# A minibinder against thymidylate kinase

The target was thymidylate kinase from Teredinibacter turnerae.

Target sequence: MTGRFITVEGTEGVGKSTNLAFIEGFLRSRAIDVITTREPGGTPLAEELRELLLAKREEPVDACAELLMVFAARAQHLNQLVAPALARGQWVLCDRFTDATYAYQGAGRGLSLETISKLEFLVQGSLQPDITVWLDIDVRLGLERARARADLDRFEEEDVSFFERVRAGYRARAEEAPARFCRINAGQPLAQVQTDIQRALEAFL

Starting binder sequence: RRFTREMARRILHRLAIFLDDDELAALYRVLHRGYQDPDATLDDVLRAIQEAFDDLRRERARAR

All structures and changes in binding described here were predicted by a computational model, and none was measured.

## The first helix and its flanking contacts

The first variant changed the binder's Ile17 to Gly, Leu46 to Gln and Arg47 to Asp. It ranked far worse than the starting design, which remained the incumbent. Ile17, on the first helix, had rested against target Ala100, Tyr104 and Gln105, and Leu46, on the third, against target Lys56, Arg57 and Glu58. Binder Arg47 had no steady partner. The variant could not be placed reliably, and no single mutation could be blamed.

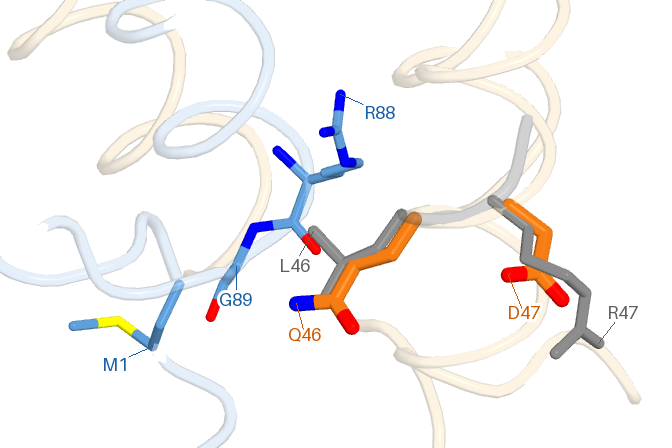
Leu46 to Gln and Arg47 to Asp near target Met1, Arg88 and Gly89, with the old binder overlaid on the new pose, old side chains gray, new ones orange and target residues blue. Dashes in these pictures mark polar contacts in a single prediction; only those that persist from model to model count as bonds in the text.

Ile17 to Asp, Ala25 to Val and Leu46 to Arg together also ranked far worse, leaving the binding mode uncertain. Two hydrophobic contact residues had become charged, and the second helix had gained bulk where Ala25 met target Arg149 and Ala150. Burying a carboxylate in place of Ile17 was one plausible cost.

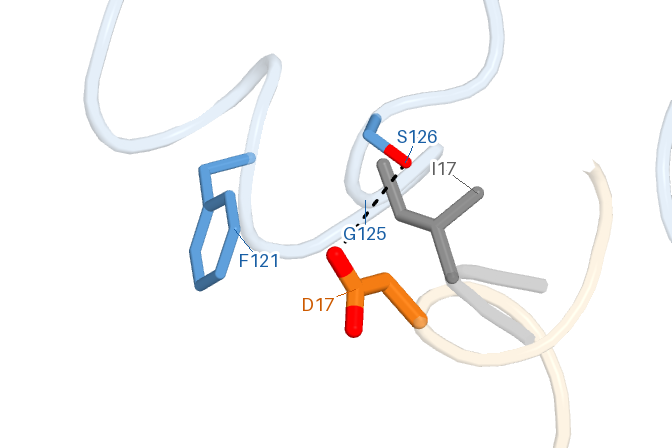
Ile17 to Asp near target Phe121, Gly125 and Ser126, with the old binder overlaid on the new pose.

A variant carrying Arg14 to Trp, Ala16 to Arg and Arg29 to Met ranked far worse. Trp14 kept a hydrogen bond to the backbone of target Leu53, but Met29 lost one to the backbone of target Arg149. Arg16 formed salt bridges with target Glu12 and Asp159, giving up alanine's packing against target Tyr104 and its backbone hydrogen bond to target Arg96. The whole binder shifted, suggesting that the new charge pairs came at the expense of fit.

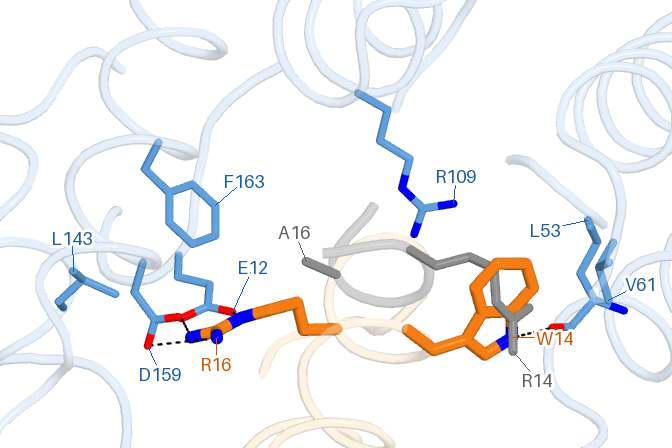
Arg14 to Trp and Ala16 to Arg among target Glu12, Leu53, Val61, Arg109, Asp159 and Phe163.

With Arg9 to Lys, Leu12 to Lys and Asp22 to Gln, the binder ranked far worse. In the incumbent, Arg9 and Leu12 lay against target Glu158 and Asp159, respectively, and Asp22 formed a salt bridge with target Arg149. Neutral glutamine could not preserve that bridge, although the predicted complex was too uncertain to show which change mattered.

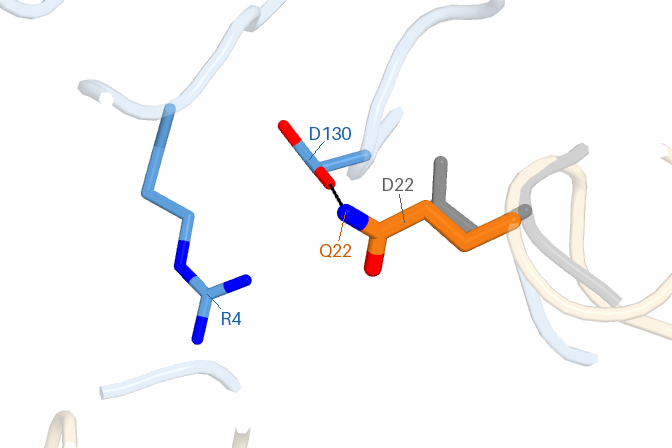
Asp22 to Gln near target Arg4 and Asp130, with the old binder overlaid on the new pose.

## The third helix and the target's Lys56 loop

Arg60 to Ala, alone, ranked slightly better and became the incumbent. Neither side chain at this position near the binder's C terminus made steady contact with the target. Elsewhere, binder Leu46 lost its contact with target Glu58, which offered no clear explanation for the small gain.

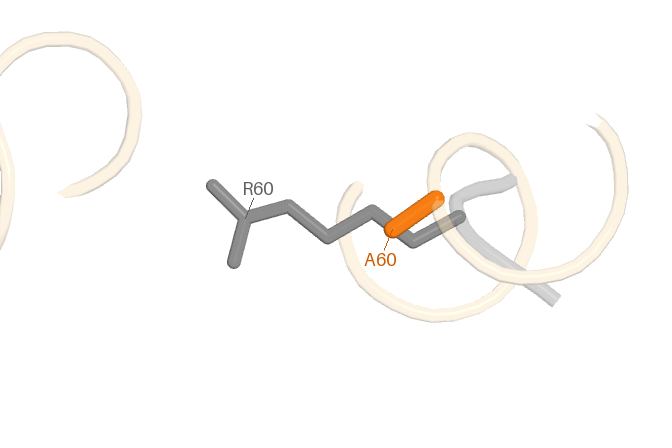
Arg60 to Ala, with no target residue close enough to be drawn.

Changing Arg47 to Tyr gave a variant that ranked worse and was set aside. The arginine had only grazed target Lys56, and the tyrosine found no lasting partner. Contacts appeared elsewhere, including binder Tyr28 with target Phe155 and binder Ile49 with target Lys56, so the contacts did not account for the decline.

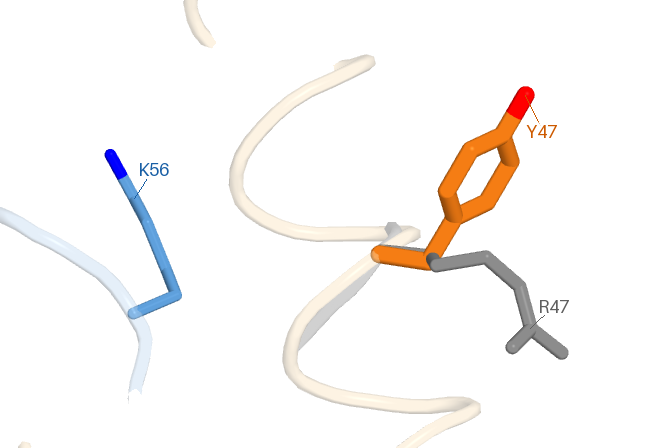
Arg47 to Tyr beside target Lys56.

## The pocket beside target Arg96

The combination of Ile17 to Leu, Leu24 to Ala and Arg47 to Asp ranked worse. Leu17 kept isoleucine's partners, Ala24 still touched target Glu12, and Asp47 gained a salt bridge with target Lys56. Along the first helix, however, His13 lost its hydrogen bond to target Asp159, Arg14 lost its bond to the backbone of target Leu53, and Arg5 traded target Glu156 for Glu157. These disturbances may have outweighed the new bridge.

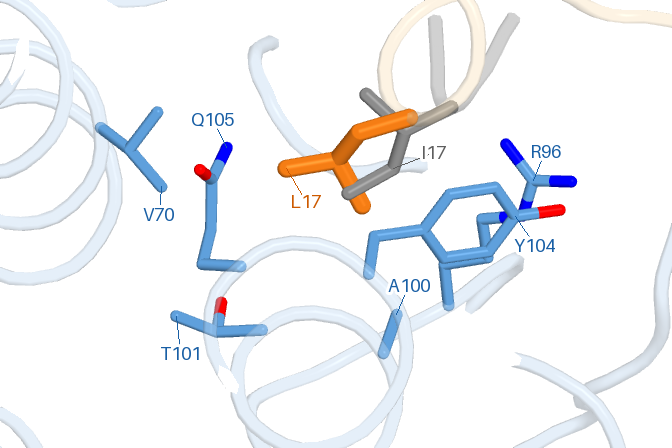
Ile17 to Leu among target Val70, Arg96, Ala100, Thr101, Tyr104 and Gln105.

Next came Arg9 to His, Ile17 to Gly and Arg47 to Ser, which ranked far worse. The mutations altered the residue lying against target Glu158, removed the side chain that reached target Ala100, Tyr104 and Gln105, and shortened the one near target Lys56. No dependable arrangement emerged to show what replaced those contacts.

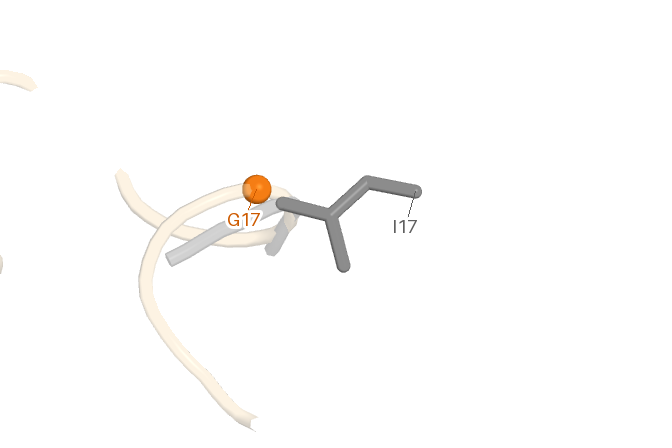
Ile17 to Gly, with the old binder overlaid on the new pose and no target residue within drawing range.

Leu15 to Met, Ile17 to Gly and Arg47 to Ser ranked slightly better, and all were carried forward. Met15 stayed against target Leu54, Gly17 retained the backbone hydrogen bond to target Arg96, and Ser47 hydrogen-bonded to target Lys56. Binder Phe18 now reached target Gln105, while binder Leu19 met target Leu54 and bonded through its backbone to target Arg96. These neighbours may have compensated for the missing isoleucine. Since the preceding variant also had Gly17 and Ser47, their value apparently depended on binder positions 9 and 15.

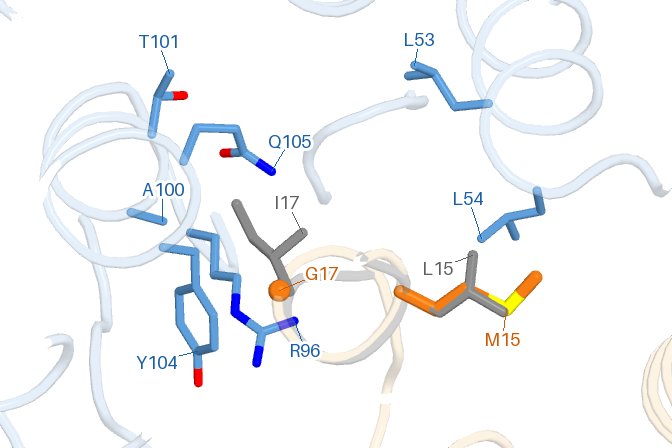
Ile17 to Gly and Leu15 to Met with target Leu53, Leu54, Arg96, Ala100, Tyr104 and Gln105.

## The target's aromatic patch and the surrounding rim

The single mutation Ala16 to Ile ranked far worse than the new incumbent. Alanine had fitted against target Tyr104 and Phe163, with its backbone hydrogen-bonded to target Arg96. The larger, branched side chain may have been hard to accommodate in this version of the binder, but the model gave no trustworthy placement in which to check.

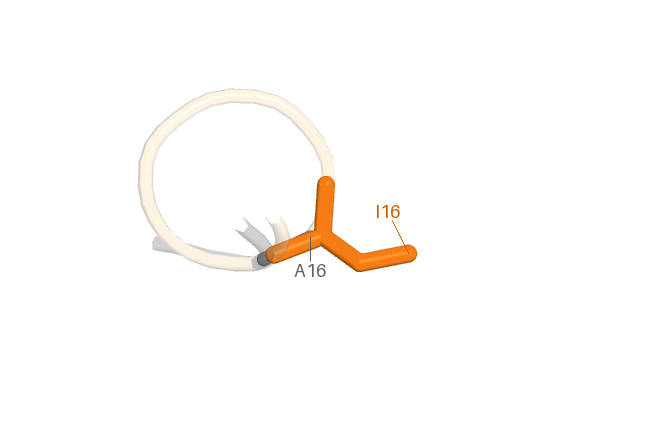
Ala16 to Ile, with the old binder overlaid on the new pose and no target residue near enough to draw.

Pairing Ala8 to Ser with Ala16 to Ile likewise ranked far worse. Binder position 8, on the first helix, had no regular contact with the target. Adding a hydroxyl there did not offset the change beside the target's aromatic rings, and the binder's position stayed unresolved.

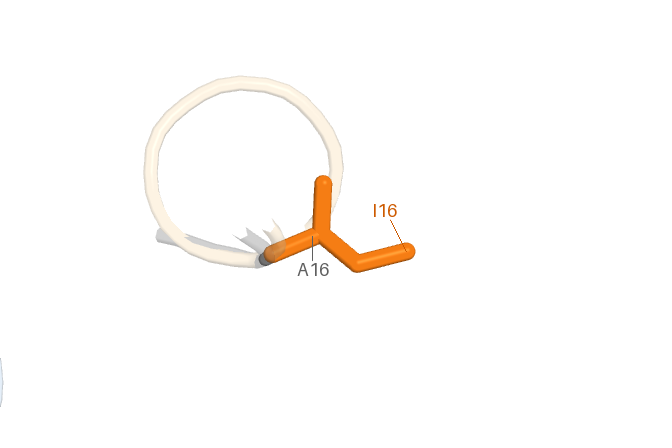
Ala16 to Ile in the Ser8 variant, with the old binder overlaid and no target residue within drawing range.

When Ala16 to Ile was joined by Leu46 to Gln, the result again ranked far worse. The second mutation put a polar amide where leucine had leaned on target Lys56. With no reliable complex, and Ile16 already damaging by itself, the glutamine's effect could not be judged.

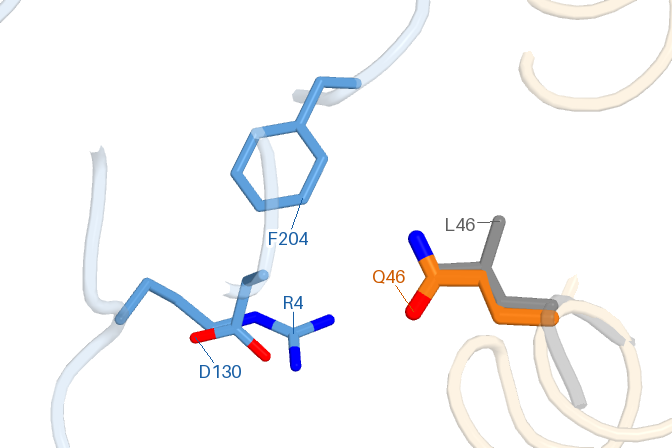
Leu46 to Gln near target Arg4, Asp130 and Phe204, with the old binder overlaid on the new pose.

Ala16 to Ile, Tyr28 to Trp and Leu56 to Val also ranked far worse, with no convincing placement. On the second helix, Tyr28 had lain against target Ala146 and Arg147, whereas Leu56, on the third, had no steady partner. Ile16 could have explained the decline without any contribution from the larger ring.

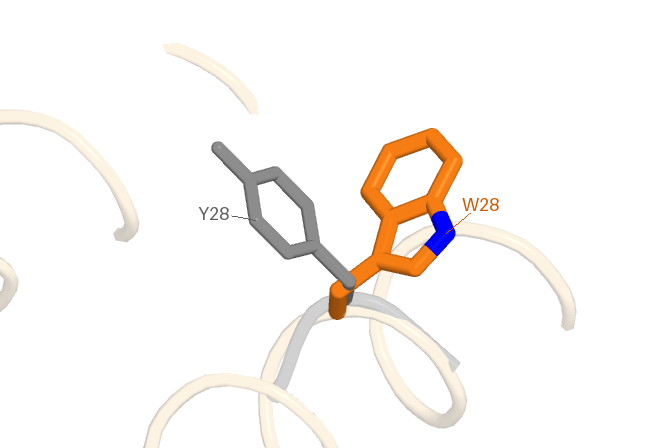
Tyr28 to Trp, with the old binder overlaid on the new pose and no target residue near enough to draw.

A variant with Asp21 to Glu, Tyr35 to Arg and Arg57 to Lys ranked far worse. Each of these binder positions had held a polar contact: Asp21 hydrogen-bonded to the side chain and backbone of target Ser17, Tyr35 to target Glu156, and Arg57 formed a salt bridge with target Glu51. Such bonds depend on reach and direction as well as charge, so altered geometry was a possible cause, though the new contacts could not be established.

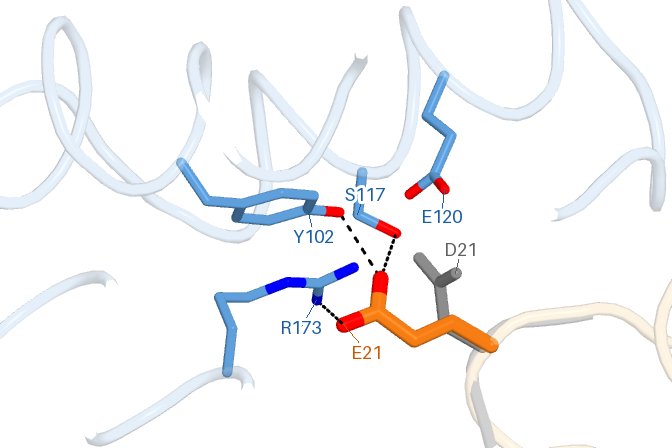
Asp21 to Glu near target Tyr102, Ser117, Glu120 and Arg173, with the old binder overlaid on the new pose.

Arg9 to Tyr, Arg14 to Ala and Gly17 to Tyr ranked far worse as a set. Tyr9 stayed against target Glu158, and Tyr17 occupied the pocket lined by target Pro40, Ala100, Tyr104 and Gln105, hydrogen-bonding to target Arg74 and Thr101. Yet Ala14 lost the bond to the backbone of target Leu53 and only brushed target Arg109. Binder Ala16 also parted from target Tyr104, and binder Phe18 from target Val70 and Gln105. Filling the pocket may have displaced these neighbours, but losing Arg14 was an equally plausible cause.

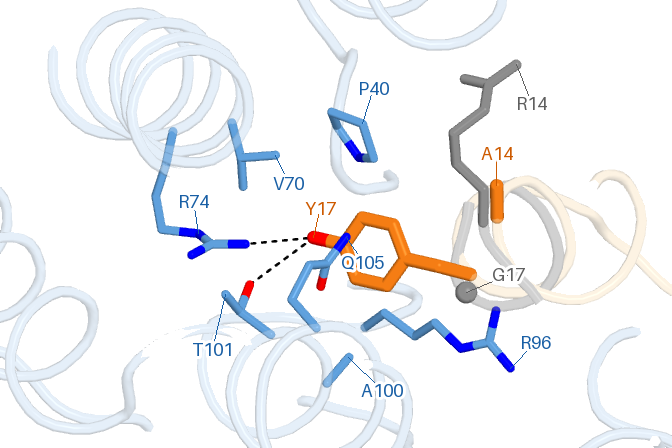
Gly17 to Tyr and Arg14 to Ala with target Pro40, Val70, Arg74, Arg96, Ala100, Thr101 and Gln105.

Combining Arg9 to His, Ala16 to Ile and Leu24 to Ala produced a variant that ranked better and became the incumbent. His9 lay against target Glu156 and Glu158 and hydrogen-bonded to target Asp159. Ile16 gave up the backbone bond to target Arg96 but kept target Tyr104 and Phe163 and added target Glu12 and Phe162. Ala24 largely withdrew from that same Glu12. Isoleucine had fared badly whenever Arg9 and Leu24 were present, so His9 may have seated the helix differently, or Ala24 may have made room. Their contributions were not separated.

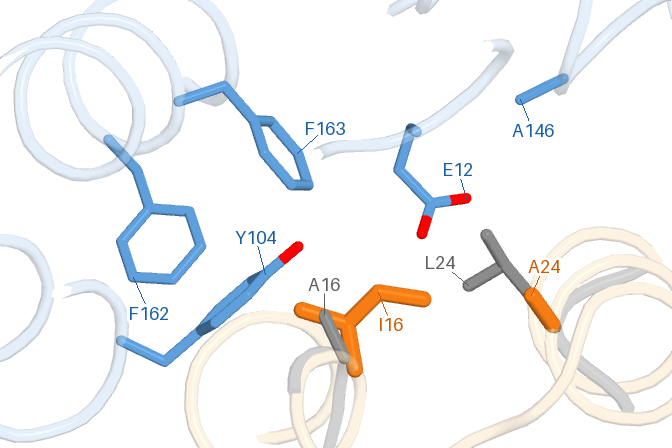
Ala16 to Ile and Leu24 to Ala with target Glu12, Tyr104, Ala146, Phe162 and Phe163.

## The acidic sites at target Glu51 and Asp159

Leu56 to Val with Arg57 to Lys ranked slightly better, and both mutations were kept. Binder position 56 had no steady target contact before or after, while Lys57 only skimmed target Glu51, where arginine had formed a salt bridge. The contacts did not explain the gain, but they suggested that this bridge was dispensable.

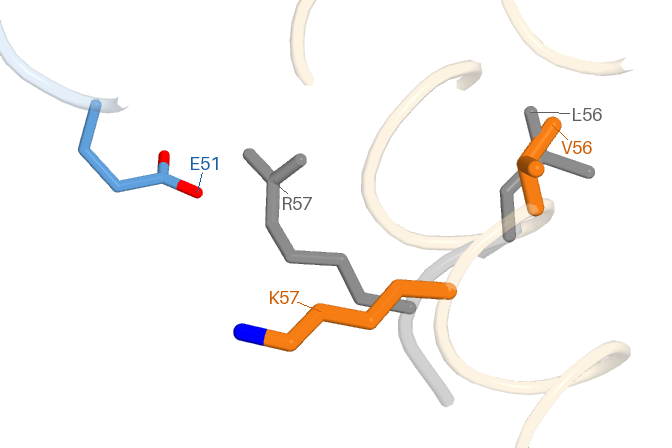
Arg57 to Lys and Leu56 to Val with target Glu51.

Changing His9 to Arg and His13 to Phe ranked far worse, and the incumbent stood. His9 had hydrogen-bonded to target Glu158 and Asp159, while His13 bonded to the same aspartate and rested on target Phe162. Phenylalanine could not supply that bond, and Arg9 restored a pairing with Ile16 that had ranked poorly before. Either could have mattered, as the modelled complex was too uncertain to tell them apart.

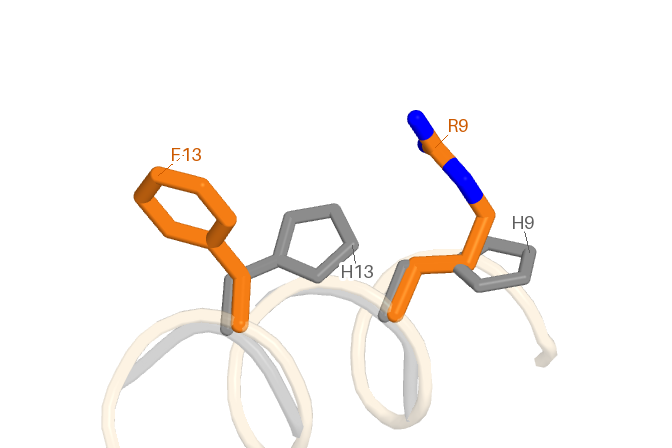
His9 to Arg and His13 to Phe, with the old binder overlaid on the new pose and no target residue within drawing range.

## The interface as a whole

The best design carried Arg9 to His, Leu15 to Met, Ala16 to Ile, Ile17 to Gly, Leu24 to Ala, Arg47 to Ser, Leu56 to Val, Arg57 to Lys and Arg60 to Ala. It ranked far better than the start, and its interface was predicted with confidence.

Final binder sequence: RRFTREMAHRILHRMIGFLDDDEAAALYRVLHRGYQDPDATLDDVLSAIQEAFDDVKREAARAR

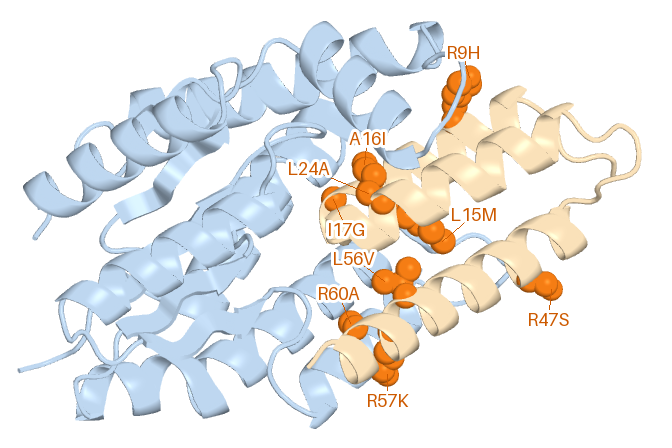
The final complex, with the target pale blue, the binder pale orange and side chains that differ from the start as orange spheres.

The predictions favored a binder anchored by its first helix. Binder Arg5, His9 and His13 offered charge or hydrogen bonds to target Glu156, Glu158 and Asp159, and binder Arg14 reached the backbone of target Leu53. Hydrophobic side chains followed: Met15 and Leu19 against target Leu54, Phe18 among target Pro40, Leu53 and Val70, and Ile16 against target Tyr104, Phe162 and Phe163. Ile16 was favored only alongside His9 and a small Ala24. Position 17 could do without a side chain in designs carrying Met15, its backbone still holding target Arg96.

Around this core, the favored design matched polar partners, setting binder Asp21 against target Ser17, Asp22 against target Arg149, Glu23 against target Arg38 and Arg50, Tyr35 against target Glu156, and Asp43 and Ser47 against target Lys56. The separate worth of these contacts was not tested.

The predictions disfavored variants that put charge at binder positions 16 or 17, or that lost the hydrogen bonds of His13 or Arg14, although these changes always came with others. New salt bridges or a fuller pocket did not improve the ranking when the first helix lost its existing contacts.